Interviewer: The target is a bacterial stress-response A/B barrel domain-containing protein.

Its sequence is: MQRIRISMLGTGLVFAAGVLTGWYLGTGDQQDAHALQAQAQGSGQWLAHNVYFSLKDNSPQAKARLVEACRKYLSGHEGTVFFAAGVLAEDLNRPVNDRDFDVGLHIVFKDKAAHDRYQEHPRHKQFIEENQANWKKVRVFDSYVTPKP

The starting minibinder is: NSQQKLFMKLVKKLAKKSYEAMEQAYDEAKEILDETGDLKKAEDHLAKRAKEVQKQFDDDLELLLAAFFI

Modelled complex:
Amino acid sequence: MQRIRISMLGTGLVFAAGVLTGWYLGTGDQQDAHALQAQAQGSGQWLAHNVYFSLKDNSPQAKARLVEACRKYLSGHEGTVFFAAGVLAEDLNRPVNDRDFDVGLHIVFKDKAAHDRYQEHPRHKQFIEENQANWKKVRVFDSYVTPKP
Amino acid sequence: NSQQKLFMKLVKKLAKKSYEAMEQAYDEAKEILDETGDLKKAEDHLAKRAKEVQKQFDDDLELLLAAFFI
């Protein structure tokens, strides 16, 4: 009977929030930049939450199912100001186009609090449970955005 | 708590997938040994497959953890 050492300590715990904590690294120049960023956040900025899925099965049918699941579970959350989901635009293939995905999800929230409630919502968990088995890769791009008056 | 329950349910599915892959790796190594008589070749194959299974589990777990921030 061969012993297989599976190190549970070697399994990475990945916290996306930890990547952003570098805002307070201790120099006055960094503090000035972080203070300006915090000031901009306090000026009524929205949070644009953009997710790009690469699928294991990326047939047209599998893409359509994920797009519909996005609409079913991820639309209509409190504080959402924009929602759209769809597939890679196959006809936009310039070198600057990042085409390494199958489905795009685009949500704009009125603030971070609305985003955080969305992320903890039972429908969000249901979306993960029903769909995550076909995900090969996900990339998340979050931006604070200033709406035009 | 419900987020912890979902996470553990999905980790259990990942663990089952890894167990099944190791059973397949064992069958492959046994076939090599039965056909060639070369124990080192069978051991090398099993070790390679075990590394692949571990990498796939780690990659799947990393994706699963990230999924909660979609």
């Amino acid at each position: 009977m061969q012993r297989i050492r599976i190190s549970m300590l070697g399994t990475g715990l990945v916290f996306a929030a930890g990547v952003l904590t570098g805002w307070y690294l201790g120099t006055g120049d960094q503090q000035d930049a972080h203070a300006l960023q915090a000031q901009a956040q306090g000026s009524g900025q929205w949070l644009a939450h953009n997710v790009y899925f690469s699928l294991k099965d990326n047939s047209p049918q599998a893409k359509a199912r994920l797009v519909e699941a996005c609409r079913k579970y991820l639309s209509g959350h409190e504080g959402t100001v924009f929602f759209a989901a769809g597939v890679l635009a196959e006809d936009l293939n310039r070198p600057v186009n990042d085409r390494d995905f199958d489905v795009g999800l685009h949500i704009v929230f009125k603030d971070k609090a609305a985003h955080d409630r969305y992320q903890e919502h039972p429908r969000h968990k249901q979306f993960i449970e029903e769909n995550q088995a076909n995900w090969k890769k996900v990339r998340v791009f979050d931006s604070y955005v200033t709406p035009k008056p | 708590n419900s987020q912890q329950k979902l996470f553990m349910k999905l980790v259990k599915k990942l663990a089952k997938k890894s167990y099944e892959a190791m059973e397949q790796a064992y069958d492959e190594a046994k076939e090599i040994l039965d056909e060639t008589g070369d124990l080192k070749k069978a051991e090398d194959h099993l070790a390679k497959r075990a590394k692949e299974v571990q990498k796939q589990f780690d990659d799947d777990l990393e994706l699963l953890l990230a999924a909660f921030f979609i």

Designer: All structures and binding outcomes here are computed, not measured.

Interviewer: The first trial edits the binder with p.Leu63Val. In its second helix, Leu63 rests against target Trp135, Lys136, Lys137 and Val138. What happens?

Designer: The variant is superior by the score and becomes the incumbent. Valine keeps only target Trp135 and Lys136, and the pose shifts, bringing binder Ala67 against target Ile128. A shorter hydrophobic side chain may let the helix settle more comfortably.

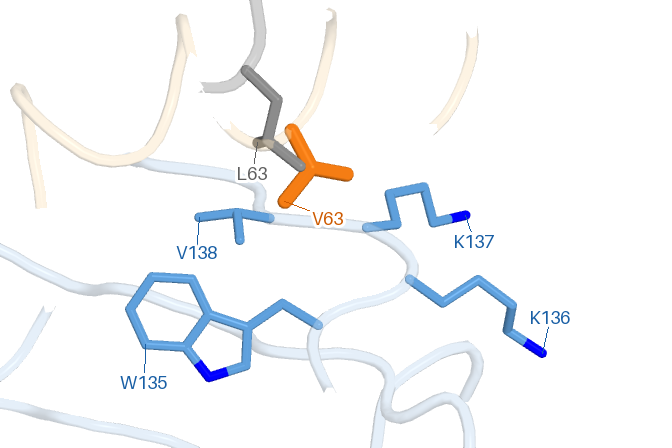
The p.Leu63Val edit beside target Trp135 to Val138, with the old side chain gray, the new one orange and target residues blue. These views use one predicted model apiece and draw its polar contacts as dashes; only those that persist from model to model count as bonds in the text.

Interviewer: What about p.Phe69Tyr with p.Ile70Gln? Binder Phe69 lies against target Gln119, and Ile70 sits among target Val51, Phe53, Phe127 and Trp135.

Designer: The pair is far inferior by the score. Tyr69 keeps a backbone hydrogen bond to target Gln119 but loses the packing, while Gln70 loses target Phe53, Trp135 and a bond to Tyr118. A polar amide probably suits this hydrophobic pocket poorly, though neither edit is isolated.

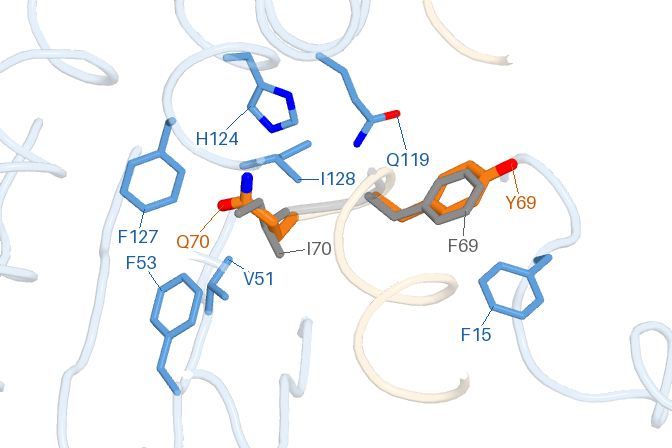
The p.Phe69Tyr and p.Ile70Gln edits with target Val51, Phe53, Gln119 and His124.

Interviewer: Next come p.Gln3Asn, p.Leu10Asn and p.Val63Lys. On the target, Gln119 and Lys125 meet the old glutamine, Gln132 the leucine, and Trp135 and Lys136 the valine.

Designer: By the score, this is far inferior. No reliable pose emerges, so contacts cannot explain it. Making two hydrophobic interface residues polar is a plausible cost.

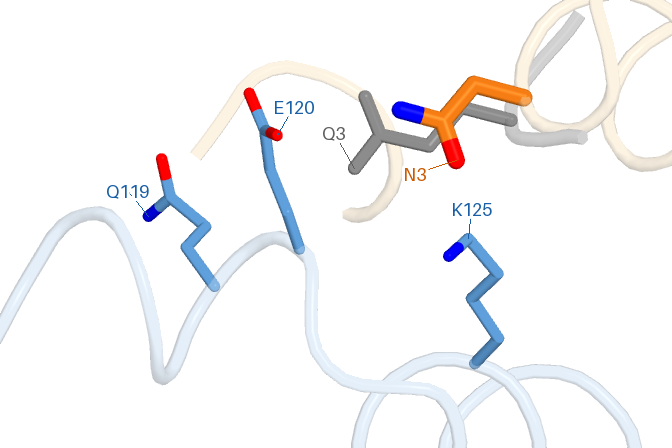
The p.Gln3Asn edit, overlaid on the earlier pose, near target Gln119, Glu120 and Lys125.

Interviewer: And p.Gln4Lys, p.Ala66Leu and p.Phe69Asn? Of the old residues, only Phe69 has a steady partner, target Gln119.

Designer: They are far inferior by the score. Lys4 finds no lasting contact, Leu66 grazes target Val138, and Asn69 bonds through its backbone to target Gln119 without packing there. Binder Ala67 also leaves target Ile128. Lost packing may matter, but no single edit can be blamed.

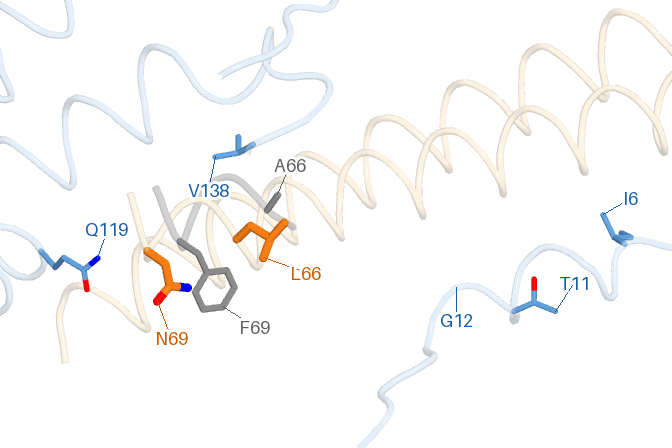
The p.Phe69Asn and p.Ala66Leu edits with target Gln119 and Val138.

Interviewer: How do p.Gln3Glu and p.Leu6His fare? Both old residues lean on target Lys125. The glutamine also bonds to target Gln119, and the leucine touches target Glu129.

Designer: The score rates them far inferior. In a shifted pose, Glu3 only brushes target Lys125, and His6 keeps that lysine but loses target Glu129. Leucine may cover the carbon stems of those charged side chains better than histidine does, although the edits are confounded.

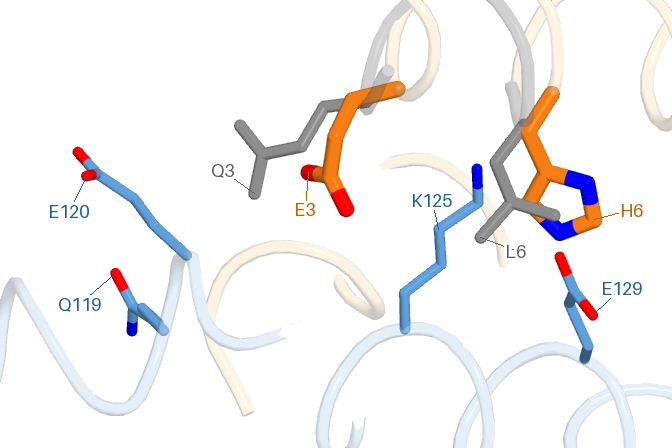
The p.Gln3Glu and p.Leu6His edits near target Gln119, Lys125 and Glu129.

Interviewer: Now take p.Val63Ala with p.Ala66Ile. The valine contacts target Trp135 and Lys136, while the alanine has no steady partner.

Designer: This combination is far inferior by the score. Ala63 merely skims target Trp135 to Val138. Ile66 gains target Val138, but binder Ala67 loses target Ile128. Alanine may be too small at 63, or the bulk at 66 may be unwelcome.

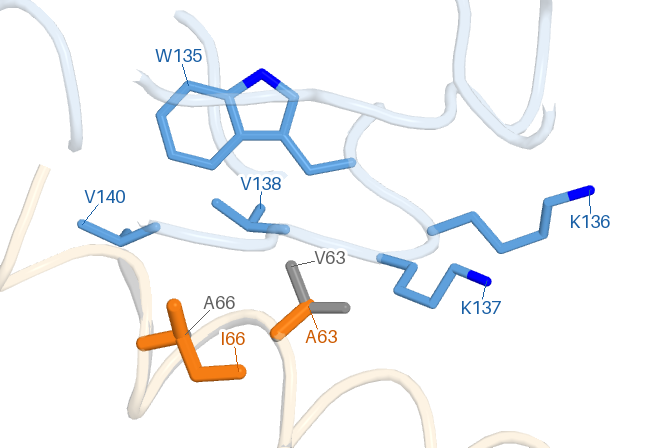
The p.Val63Ala and p.Ala66Ile edits beside target Trp135 to Val138, with the old binder overlaid on the new pose.

Interviewer: What follows from p.Ala67Ser and p.Phe69Met? The alanine touches target Ile128 and Trp135, and the phenylalanine target Gln119.

Designer: The result is inferior by the score. The pose moves, Ser67 keeps only target Trp135, and Met69 retains just the backbone bond. Binder Ile70 also loses its bond to target Tyr118. Together, the edits seem to loosen the seating of the binder's tail.

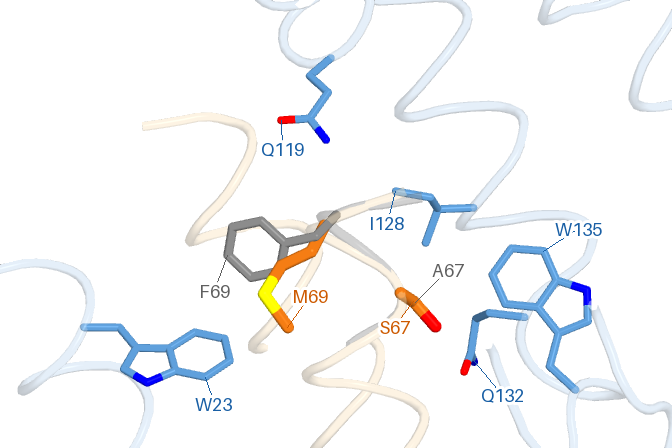
The p.Ala67Ser and p.Phe69Met edits near target Gln119, Ile128 and Trp135, with the old binder overlaid on the new pose.

Interviewer: Consider p.Leu64Gln, p.Ala66Leu and p.Phe69Trp. Binder Leu64 grazes target Gln132, Ala66 has no regular contact, and Phe69 meets target Gln119.

Designer: That set is far inferior by the score, and its pose is too uncertain to explain why. Extra bulk at 66 and 69 could crowd the tail, but that is conjecture.

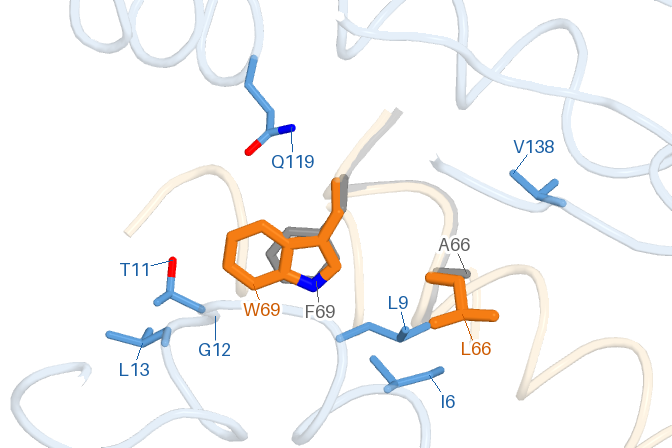
The p.Phe69Trp and p.Ala66Leu edits, overlaid on the earlier pose, with target Gln119 and Val138.

Interviewer: What about p.Gln3Ser and p.Lys30Tyr, both in the first helix? The glutamine contacts target Gln119 and Lys125, while the lysine has no steady partner.

Designer: The pair is superior by the score and carries forward into the new incumbent. Ser3 lightly touches target Glu120 and Lys125. Tyr30 lies against target Arg3 and Ile6 and bonds to the backbone of target Ile4. As the pose shifts, binder Phe7, Val11 and Tyr26 gain target Trp23, Val19 and Met8, respectively. Engaging the target's largely hydrophobic N-terminal stretch probably helps, though neither edit earns sole credit.

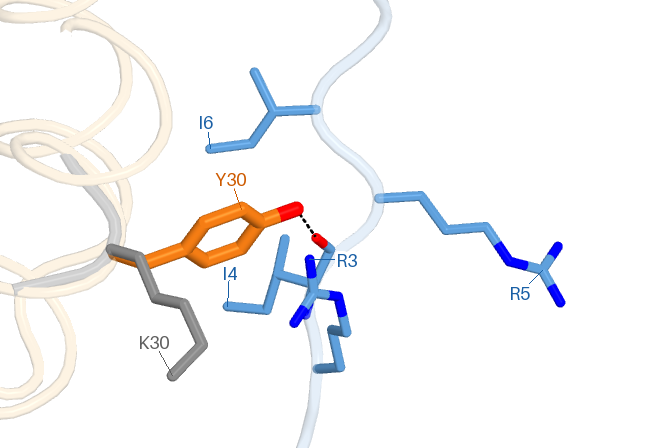
The p.Lys30Tyr edit beside target Arg3 to Ile6, with the old binder overlaid on the new pose.

Interviewer: Next are p.Gln4Glu, p.Tyr26Gln and p.Val63Ile. Binder Gln4 lacks a steady contact, Tyr26 bonds to the target backbone at Ser7 and Met8 and rests on the latter, and Val63 meets target Trp135 and Lys136.

Designer: By the score, they are inferior. Glu4 reaches target Tyr24, Gln26 touches target Ser7 without either bond, and Ile63 adds target Lys137. The tyrosine's contacts may be missed, or isoleucine, like leucine, may be too large at 63.

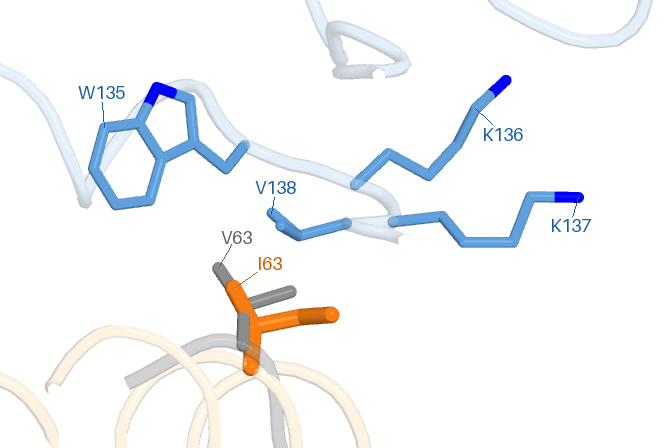
The p.Val63Ile edit beside target Trp135 to Val138.

Interviewer: And p.Val53Trp with p.Gln54Trp? In the second helix, the valine brushes target Phe15 and the glutamine rests on target Val14.

Designer: This variant is inferior by the score. Trp53 finds target Leu9, but Trp54 has no stable partner, and binder Tyr26 stops packing against target Met8. Two large rings may displace this target loop.

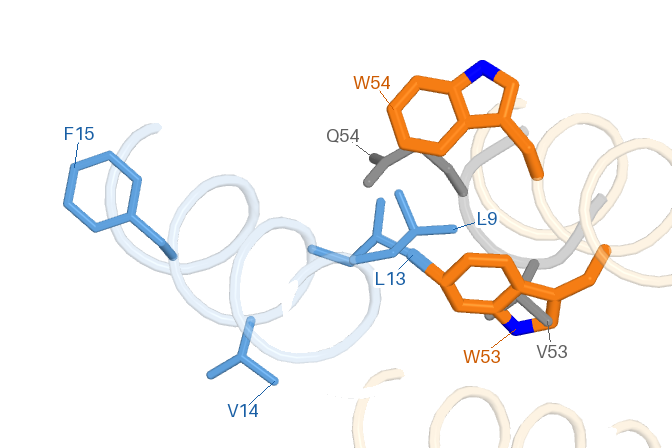
The p.Val53Trp and p.Gln54Trp edits with target Leu9, Leu13, Val14 and Phe15.

Interviewer: What do p.Lys9Gln and p.Val11Ser do? The lysine forms a salt bridge with target Glu129, and the valine touches target Val19.

Designer: They are about level by the score, so the incumbent stays. Gln9 hydrogen-bonds to target Glu129, while Ser11 scarcely reaches target Val19. The neutral bond may stand in for the salt bridge, and the valine's packing seems dispensable.

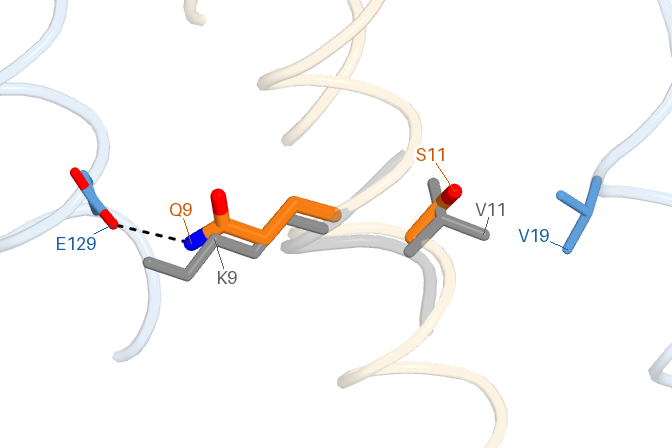
The p.Lys9Gln and p.Val11Ser edits with target Val19 and Glu129.

Interviewer: Now come p.Ala15Gln, p.Tyr30Gln and p.Leu65Lys. Binder Ala15 has no steady contact, Tyr30 meets target Arg3, Ile4 and Ile6, and Leu65 touches target Gly22.

Designer: Together they are superior by the score, and all three join the incumbent. Gln15 bonds to the target backbone at Phe15, and binder Gln30 does so at Gln2 and Ile4. Lys65 lies against target Leu20. Binder Tyr19, Met22 and Glu43 gain target Phe15, Met8 and Ile6, respectively, although Ala67 loses target Ile128. Amides pair well with exposed backbone and may help secure these loops, but the contributions cannot be separated.

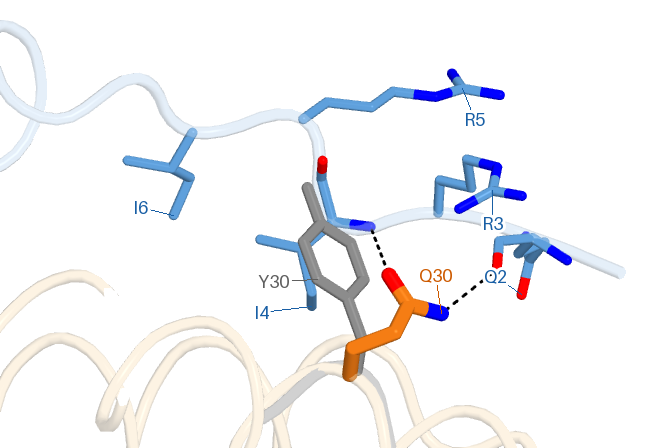
The p.Tyr30Gln edit beside target Gln2 to Ile6.

Interviewer: How about p.Ser2Thr, p.Tyr26His and p.Val53Ala? The serine touches target Lys125, the tyrosine bonds to the target backbone at Ile4 and Ile6, and the valine meets target Phe15.

Designer: The score is essentially unchanged, and the edits are not kept. Thr2 and Ala53 retain those partners. His26 keeps the bond to target Ile6 and touches target Met8, while binder Asp34 gains a salt bridge to target Arg3. Nearby gains and losses appear to cancel.

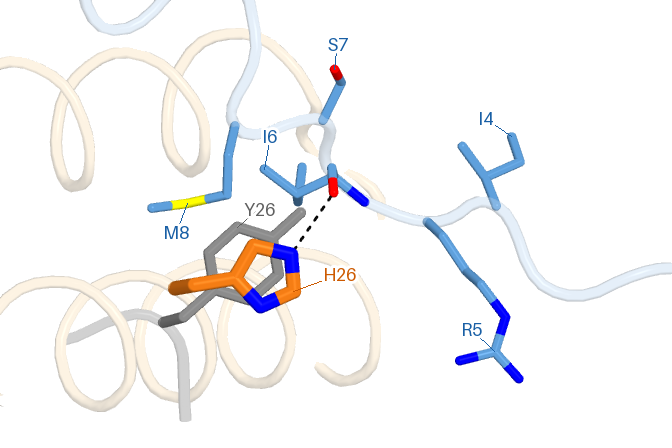
The p.Tyr26His edit beside target Ile4 to Met8.

Interviewer: Take p.Ser3Tyr, p.Gln4Trp and p.Leu6Glu. Binder Ser3 hydrogen-bonds to target Glu120, Gln4 grazes target Leu25, and Leu6 rests on target Lys125 and Glu129.

Designer: These are far inferior by the score, with no dependable pose to read. Glu6 might repel target Glu129, or the new rings might crowd the interface.

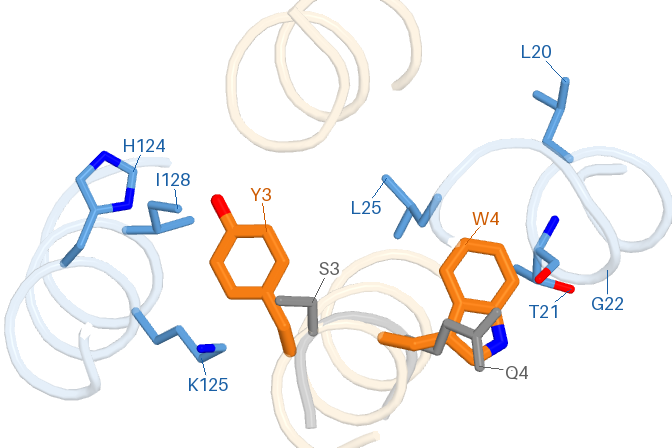
The p.Ser3Tyr and p.Gln4Trp edits, overlaid on the earlier pose, near target Leu25, His124 and Lys125.

Interviewer: What happens with p.Gln4Ile alone, replacing that glancing contact with target Leu25?

Designer: It roughly ties by the score, leaving the incumbent in place. Binder Ile4 packs against target Trp23 and Tyr24, but binder Gln30 trades contacts with target Gln2, Arg3 and Ile4 for a bond to target Ile6. The added packing may be offset there.

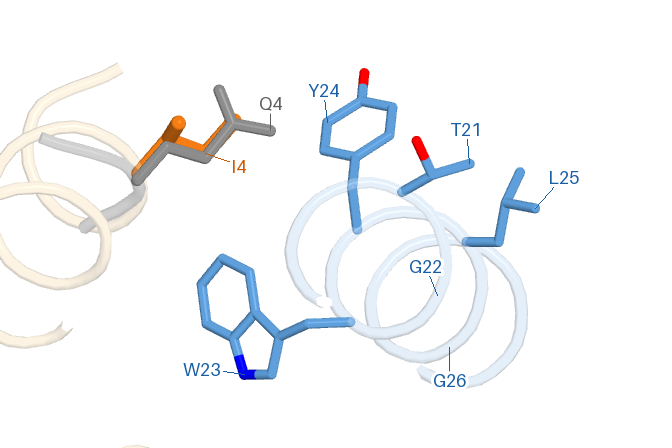
The p.Gln4Ile edit beside target Trp23, Tyr24 and Leu25.

Interviewer: Which design is best overall?

Designer: The one carrying p.Gln3Ser, p.Ala15Gln, p.Lys30Gln, p.Leu63Val and p.Leu65Lys. It is far superior to the start by the score, and its interface is predicted with confidence.

Its sequence is: NSSQKLFMKLVKKLQKKSYEAMEQAYDEAQEILDETGDLKKAEDHLAKRAKEVQKQFDDDLEVLKAAFFI

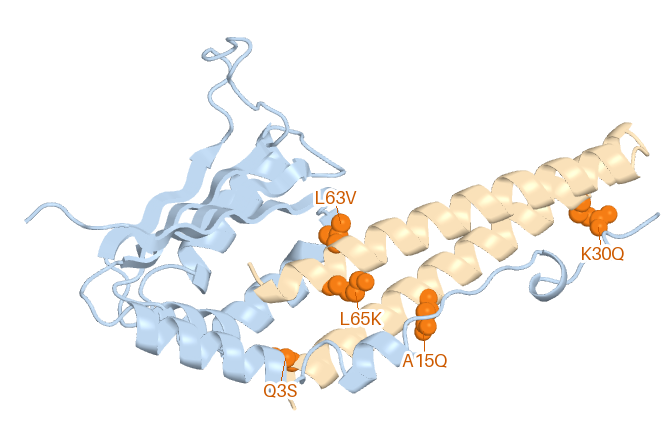
The whole final complex, with the target pale blue, the binder pale orange and side chains that differ from the start as orange spheres.

Interviewer: So what does this target want from a binder?

Designer: The predictions favor a snug hydrophobic tail: Ile70 among target Val51, Phe53, Trp135 and Val138, Phe69 against target Gln119, and Val63 and Ala67 on target Trp135. Valine over leucine at 63 is the only gain isolated to one edit, so the other preferences are inferred from combinations. At the binder's other end, they favor Leu6 across target Lys125 and Glu129, with a hydrogen-bond donor at 9.

They also favor holding the target's N-terminal stretch, with side chains at binder positions 15, 26 and 30 that can bond to its backbone, and with packing from residues such as binder Tyr19 and Met22.

The changes to avoid, by these predictions, are polar replacements at binder positions 6, 10, 63, 67 and 70, substitutions for Phe69, added bulk at 66, and paired tryptophans at 53 and 54.